# Fitting a nanobody to an ANTAR domain protein

How does a binder cover oily side chains when charged ones sit right beside them? Burying a hydrophobic surface usually pays, but burying a charge without a partner is costly. Our target, an ANTAR domain-containing protein from unclassified Nocardioides, poses this problem at a mostly helical site where tyrosine, valine and leucine mix with arginine and glutamate. All structures and binding outcomes here are computed, not measured.

Target sequence: MTTQQRSTTVAPGGSAAVLADLAHAQQRIAQLTEALDTRGVIGRAQGIIMERYEVDEGQALEVLKRVSSQSDIPLRDIAAHLVETRRLPK

Starting nanobody: QVQLQESGGGLVQPGGSLRLSCAASGSIISGQPVGWYRQAPGKQREPVAISFSDDFTHYAEPVKGRFTISRDNAQNKVYLQMNSLKPEDTAVYYCWLDENYGFRKSWGQGTQVTVSS

Here is the predicted structure of the unmutated complex.
Amino acid sequence: MTTQQRSTTVAPGGSAAVLADLAHAQQRIAQLTEALDTRGVIGRAQGIIMERYEVDEGQALEVLKRVSSQSDIPLRDIAAHLVETRRLPK
Amino acid sequence: QVQLQESGGGLVQPGGSLRLSCAASGSIISGQPVGWYRQAPGKQREPVAISFSDDFTHYAEPVKGRFTISRDNAQNKVYLQMNSLKPEDTAVYYCWLDENYGFRKSWGQGTQVTVSS
Repeated sequence: MTTQQRSTTVAPGGSAAVLADLAHAQQRIAQLTEALDTRGVIGRAQGIIMERYEVDEGQALEVLKRVSSQSDIPLRDIAAHLVETRRLPK
Repeated sequence: QVQLQESGGGLVQPGGSLRLSCAASGSIISGQPVGWYRQAPGKQREPVAISFSDDFTHYAEPVKGRFTISRDNAQNKVYLQMNSLKPEDTAVYYCWLDENYGFRKSWGQGTQVTVSS
């Protein structure tokens, strides 16, 4: 009898699809978590700027964006620096 | 050390205009936040206007549309044009400079603005 013998290995269509779905979900969770962290640190930096200059939320964000643009440092890194050191980089 | 000298205050009738001037020495204002505070008798000092750069300014709500902050980086001066003045604008006006965004403002001695009929 030379009919195809079913291997004891996992059926590729079922197990492979589940593992691929899990990998995609894990990657999406990591991306969303990083995005939340970035928004959080920027929000905290905005709060510092709002207090120090007595400006509103939108203007505080604009200060951070202008410093980021002028220094060629990413906005997240400007914000993280401010939160950590209480100073903007020069 | 930074020194700031305000001028241009005075007595004006409601609806009138004044232009305040602030001369800075010991630091160049270019690239640095500058602004104006005011303090009325018996009240806490309150913000009026900030210039972060030539095209980036902020105004407190009571003065928005009536006051204009400007700077002359070449002469190292800051100005506050005050139009449509009201009695509630009566205060001592202080110019300030925040060197390198350090959150430590230097300010001058102030100039009196009195708005009364």

Numbering is sequential along each chain, with no antibody scheme applied. At the start, the nanobody's binding loops, CDR1, CDR2 and CDR3, converge on target Tyr53. All mutations are in the nanobody, and each variant is built from, and compared with, the best design so far.

1. For binding to the target, alanine in place of Pro33 and valine in place of Ile50 are predicted to be harmful. The original residues, in CDR1 and CDR2 respectively, both rest against target Tyr53. Trimming them may leave its ring less well covered, though the variant has no reliable pose to confirm this.

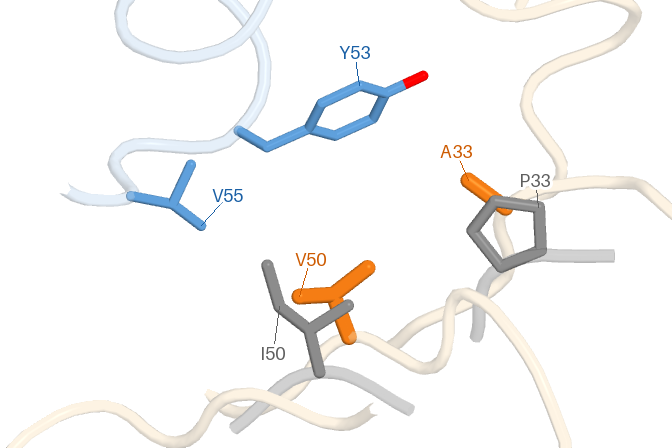
Alanine in place of Pro33 and valine in place of Ile50 near target Tyr53 and Val55, with old side chains gray, new ones orange and target residues blue. Only one of the repeated predictions is pictured each time, with dashes for its possible hydrogen bonds; the description keeps to bonds found in a majority of the models.

2. What leucine in place of Pro33 and glycine in place of Phe103 produce is weaker predicted binding. In CDR3, Phe103 lies against target Ile49, Arg52, Tyr53, Leu82 and Arg86. Glycine removes that ring and may loosen the loop, while leucine could crowd target Tyr53. The new arrangement is too uncertain to tell.

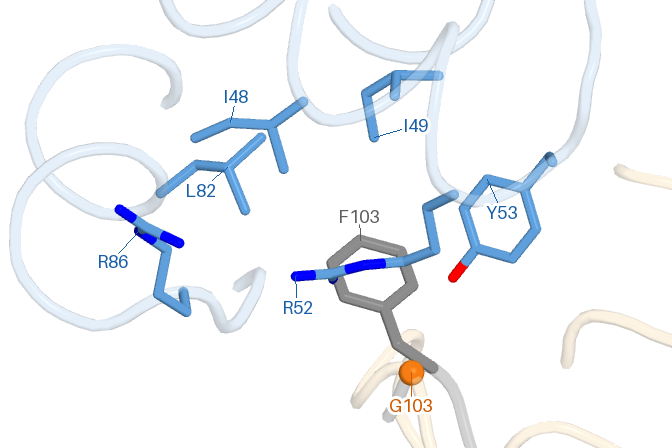
Glycine in place of Phe103, with target Ile49, Arg52, Tyr53, Leu82 and Arg86.

3. Arginine in place of Ser53 and tyrosine in place of Asp98 are expected to be detrimental to binding. Ser53 in CDR2 only grazes target Arg66, whereas Asp98 in CDR3 hydrogen-bonds to target Tyr53. No dependable pose emerges, but arginine would bring like charges together, and bulky tyrosine may not fit where aspartate does.

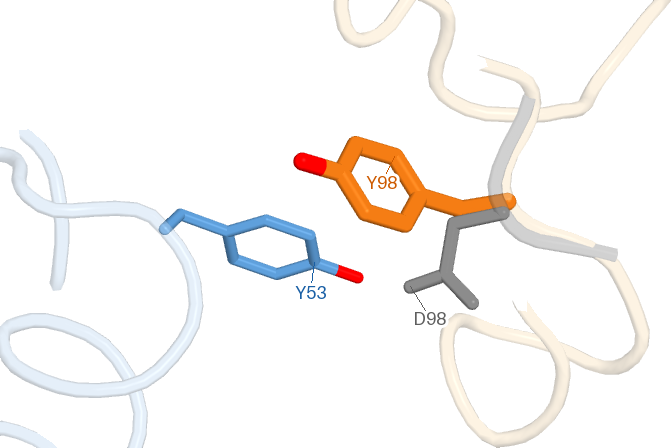
Tyrosine in place of Asp98 beside target Tyr53, overlaid on the earlier design's pose.

4. Computationally, the nanobody with lysine in place of His58 and glutamate in place of Asp98 binds less well than the starting design. His58 in CDR2 touches target Val55 and hydrogen-bonds to target Gln59. The new contacts are unclear. Glutamate keeps aspartate's charge, but its extra carbon could misalign the hydrogen bond to target Tyr53.

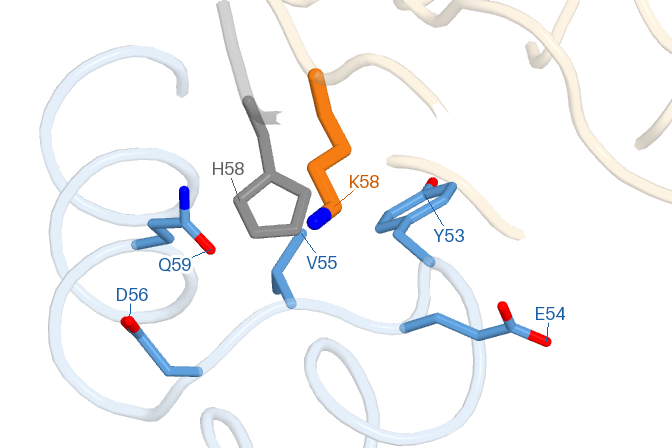
Lysine in place of His58, with target Glu54, Val55, Asp56 and Gln59.

5. Serine in place of Pro33 and tyrosine in place of His58 are predicted to harm binding. Serine gives up proline's rigid, nonpolar ring beside target Tyr53, and tyrosine needs more room near target Val55 and Gln59. Either could matter, and the variant cannot be placed with confidence.

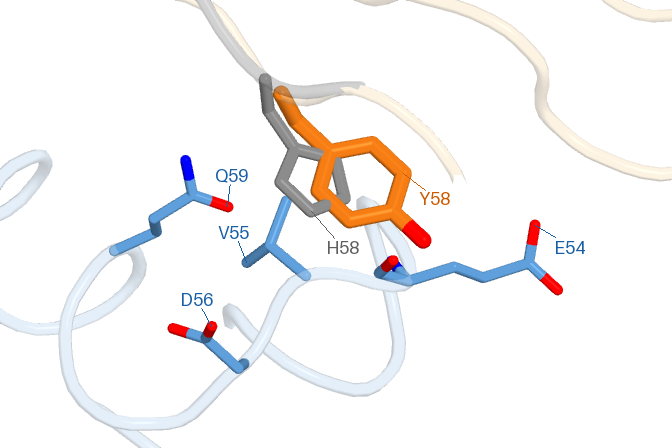
Tyrosine in place of His58 near target Val55 and Gln59, overlaid on the earlier pose.

6. Proline in place of Phe52 and arginine in place of Phe103 produce weaker modelled binding. Phe52 in CDR2 spans target Tyr53 and Val63, so both mutations take an aromatic neighbor from that tyrosine. The resulting geometry is uncertain, but proline may distort the backbone, and arginine could be repelled by target Arg52 and Arg86.

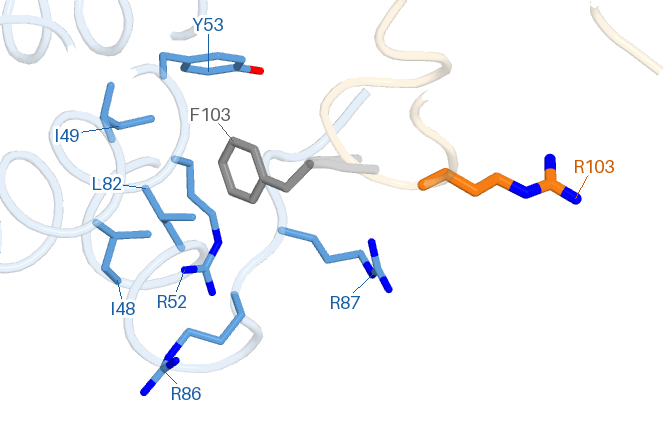
Arginine in place of Phe103 near target Arg52, Tyr53 and Arg86, overlaid on the earlier pose.

7. Alanine in place of Ser53 and proline in place of Asp55 are expected to work against binding. Asp55 in CDR2 forms a salt bridge, a close pairing of opposite charges, with target Arg66. Neither new side chain can supply that charge, a plausible cost even without a trustworthy structure.

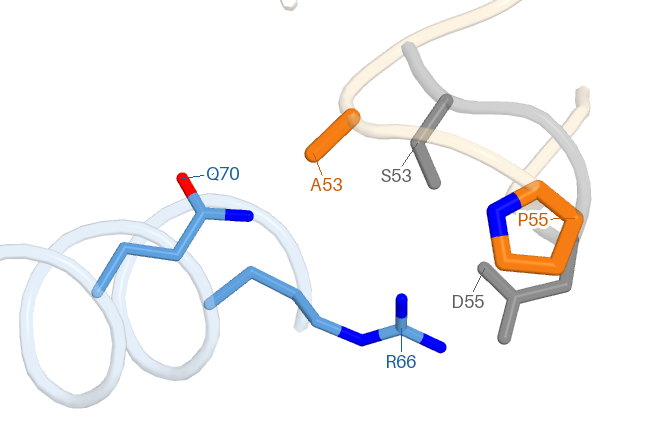
Alanine in place of Ser53 and proline in place of Asp55 near target Arg66 and Gln70, overlaid on the earlier pose.

8. Computationally, the nanobody with serine in place of Thr57 and arginine in place of His58 compares unfavorably with the starting design. Thr57 in CDR2 merely brushes target Gln59, the hydrogen-bond partner of the binder's His58. Arginine may be too long for this spot, although its position remains unresolved.

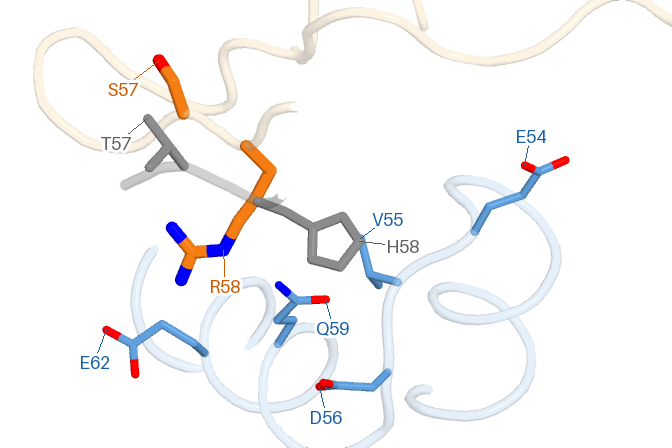
Serine in place of Thr57 and arginine in place of His58, with target Val55, Gln59 and Glu62.

9. For binding, arginine in place of Ile50 and serine in place of Phe56 are predicted to be harmful. Arginine risks burying a charge beside target Tyr53, and serine removes the CDR2 ring that covers target Glu62, Val63 and Arg66. Both explanations rest on the old contacts, since no convincing new pose appears.

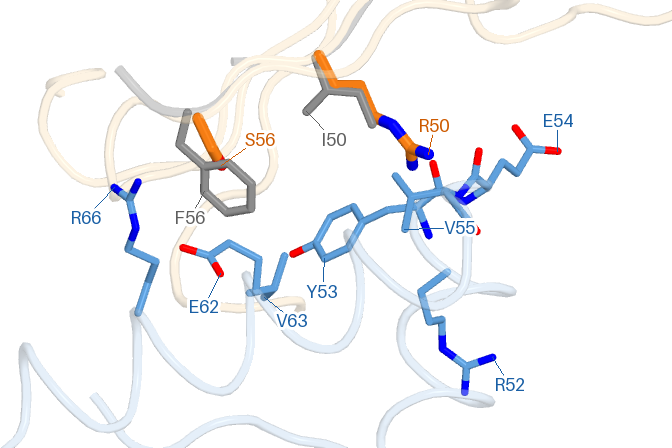
Arginine in place of Ile50 and serine in place of Phe56 near target Tyr53, Glu62, Val63 and Arg66, overlaid on the earlier pose.

10. What asparagine in place of both His58 and Gly102 produces is tighter predicted binding. Asn58 stays against target Val55 and Gln59, here without histidine's hydrogen bond. In CDR3, Asn102 just reaches target Arg87, where glycine has no steady contact, and the binder's Arg104 comes near that same positive charge. These contacts do not explain the gain. Both mutations carry forward into the best design so far.

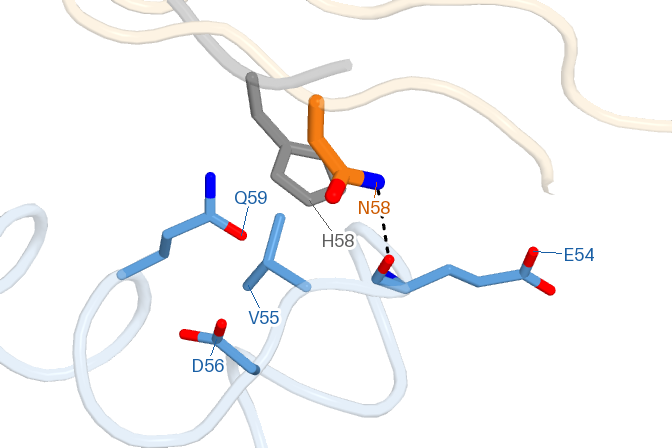
Asparagine in place of His58, with target Glu54, Val55, Asp56 and Gln59.

11. Leucine in place of Phe56 and alanine in place of Asp98 are expected to be severely detrimental to binding. Leucine offers a smaller hydrophobic surface where phenylalanine meets target Gln59, Glu62 and Val63. Alanine cannot keep the hydrogen bond to target Tyr53, which may leave a partly buried hydroxyl unpaired. There is no reliable pose to check this against.

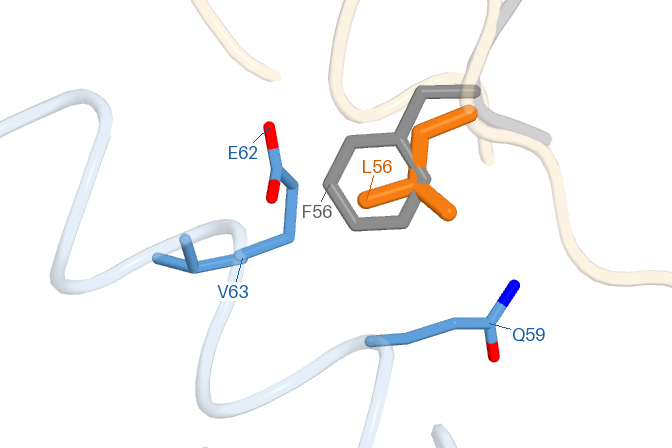
Leucine in place of Phe56 near target Gln59, Glu62 and Val63, overlaid on the earlier pose.

12. Computationally, the nanobody with lysine in place of Gly31 and valine in place of Asn102 binds less well than the best design so far. Gly31 in CDR1 makes no lasting target contact, and Asn102 only skims target Arg87. The variant's placement is uncertain and the contacts offer no explanation, though glycine and asparagine both suit backbone turns that other residues resist.

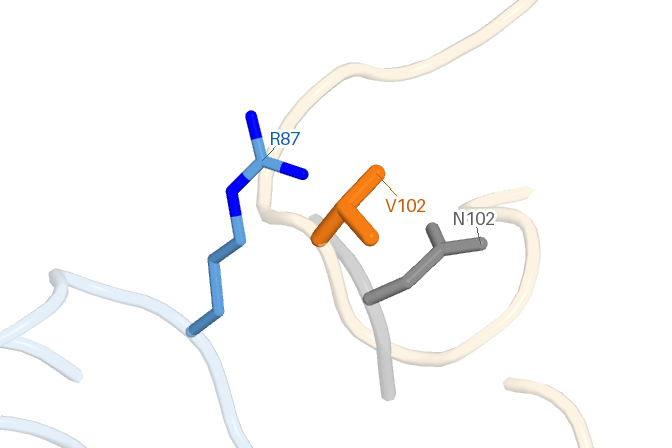
Valine in place of Asn102, with target Arg87.

13. For binding to the target, leucine in place of Phe56 and asparagine in place of Phe103 are predicted to be beneficial. Leu56 keeps target Glu62 and Val63 but leaves Gln59, while Asn103 keeps target Arg52 but leaves Tyr53 and Leu82. The gains lie elsewhere in CDR3: Asn100 makes a backbone-to-backbone hydrogen bond with target Leu88, and the binder's Tyr101 gains contact with target Ile49 and a backbone hydrogen bond to target Arg52. Removing a bulky ring may let the loop settle differently. Both mutations are kept. Leu56 also appears in variant 11, which casts suspicion on Ala98 there.

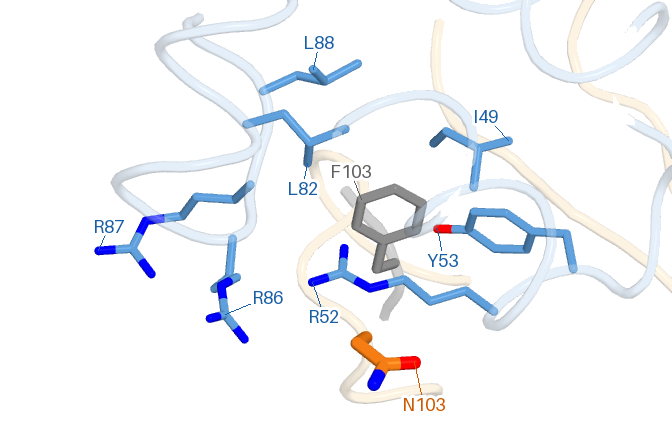
Asparagine in place of Phe103, with target Ile49, Arg52, Tyr53, Leu82 and Leu88.

14. Valine in place of Pro33 and tyrosine in place of Asn103 produce weaker modelled binding. Like their predecessors, they touch target Tyr53 and Arg52 respectively. However, the backbone hydrogen bond between the binder's Asn100 and target Leu88 disappears. This fits the idea that a large ring at position 103 hinders the seating of CDR3, although valine may share the blame.

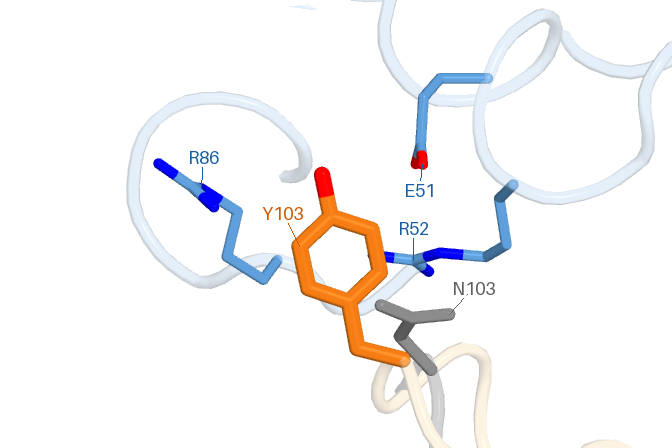
Tyrosine in place of Asn103, with target Glu51, Arg52 and Arg86.

15. Serine in place of Pro33 and tyrosine in place of Asp98 are expected to weaken binding greatly. Ser33 now hydrogen-bonds to target Tyr53, while Tyr98 leaves that residue to bond with target Arg52. The nanobody shifts, picking up contacts with target Val55, Val67 and the Tyr53 backbone. But its Phe52 loses target Val55, and its Ser53 and Asp55 lose their hydrogen bond and salt bridge to target Arg66. The new contacts apparently cannot make up for unseating CDR2.

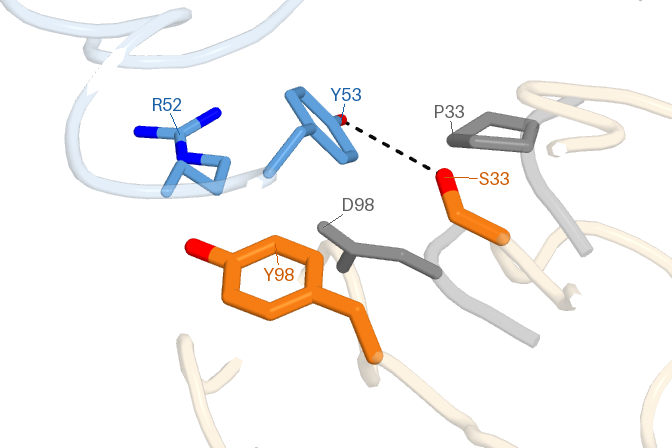
Serine in place of Pro33 and tyrosine in place of Asp98, with target Arg52 and Tyr53.

16. Computationally, the nanobody with aspartate in place of Ser53 and arginine in place of Lys105 binds better than the best design so far. Asp53 turns serine's hydrogen bond with target Arg66 into a salt bridge and also hydrogen-bonds to target Gln70. In CDR3, Lys105 hardly reaches target Arg52 and Tyr53, whereas the longer Arg105 hydrogen-bonds to the backbone of target Arg52. Either polar match could account for the gain, and both carry forward.

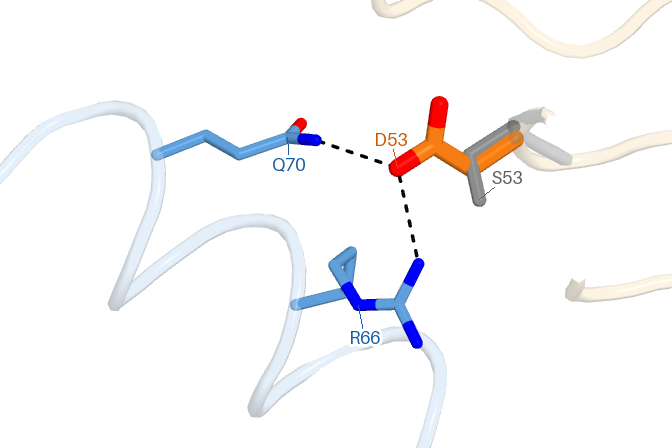
Aspartate in place of Ser53, with target Arg66 and Gln70.

17. For binding, serine in place of Asn58 and histidine in place of Tyr101 are predicted to be very harmful. Ser58 keeps the hydrogen bond to target Gln59 that Asn58 makes by this stage, but loses the packing against target Val55 and Gln59. Tyr101 nestles among target Ile49, Tyr53, Val63, Val67 and Leu88. The smaller, more polar histidine leaves that cluster for target Lys90, and its backbone hydrogen bond moves from target Arg52 to Arg87. Despite new contacts elsewhere with target Glu54 and Leu88, vacating the hydrophobic patch probably costs too much.

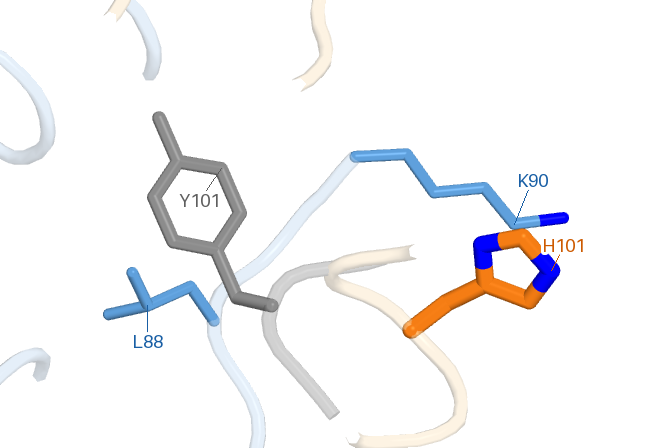
Histidine in place of Tyr101 near target Leu88 and Lys90, with the old binder overlaid on the new pose.

The best design overall is variant 16, carrying Asp53, Leu56, Asn58, Asn102, Asn103 and Arg105. Its predicted binding is far better than the starting nanobody's, with moderate confidence in the modelled interface.

Final sequence: QVQLQESGGGLVQPGGSLRLSCAASGSIISGQPVGWYRQAPGKQREPVAISFDDDLTNYAEPVKGRFTISRDNAQNKVYLQMNSLKPEDTAVYYCWLDENYNNRRSWGQGTQVTVSS

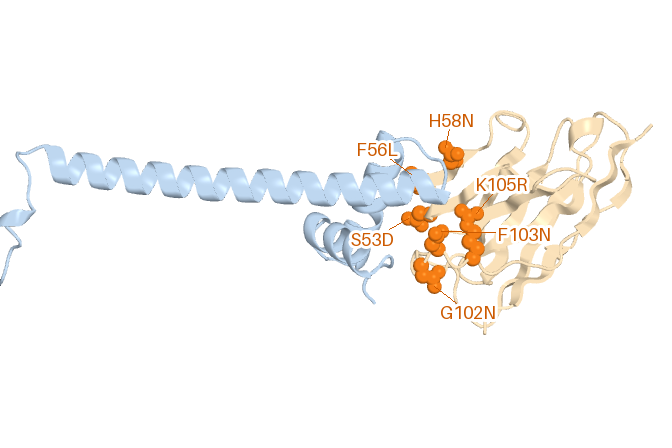
The final complex, with the target pale blue, the binder pale orange and side chains that differ from the start as orange spheres.

## What this target wants from a binder

The predictions favor enclosing target Tyr53 with the binder's nonpolar Pro33, Ile50, Phe52 and Trp96, with Asp98 as a short hydrogen-bond partner. The binder's Tyr101 supplies a large aromatic ring for the adjoining hydrophobic patch.

Around that core, they favor matched polar groups: acidic binder residues at 53 and 55 for target Arg66, asparagine at 58 for target Gln59, and arginine at 105 for the backbone of target Arg52. Leucine suffices at binder position 56, and compact asparagine at 103 accompanies a backbone pairing with target Leu88.

They disfavor variants that replace the binder's Pro33, Asp98 or Tyr101, remove the charge at 55, or put arginine at 50, 53, 58 or 103. Smaller is not always better either, since variants with serine at 56 or 58, or glycine at 103, also fall behind. Because every variant pairs two mutations, each single-position preference remains an inference.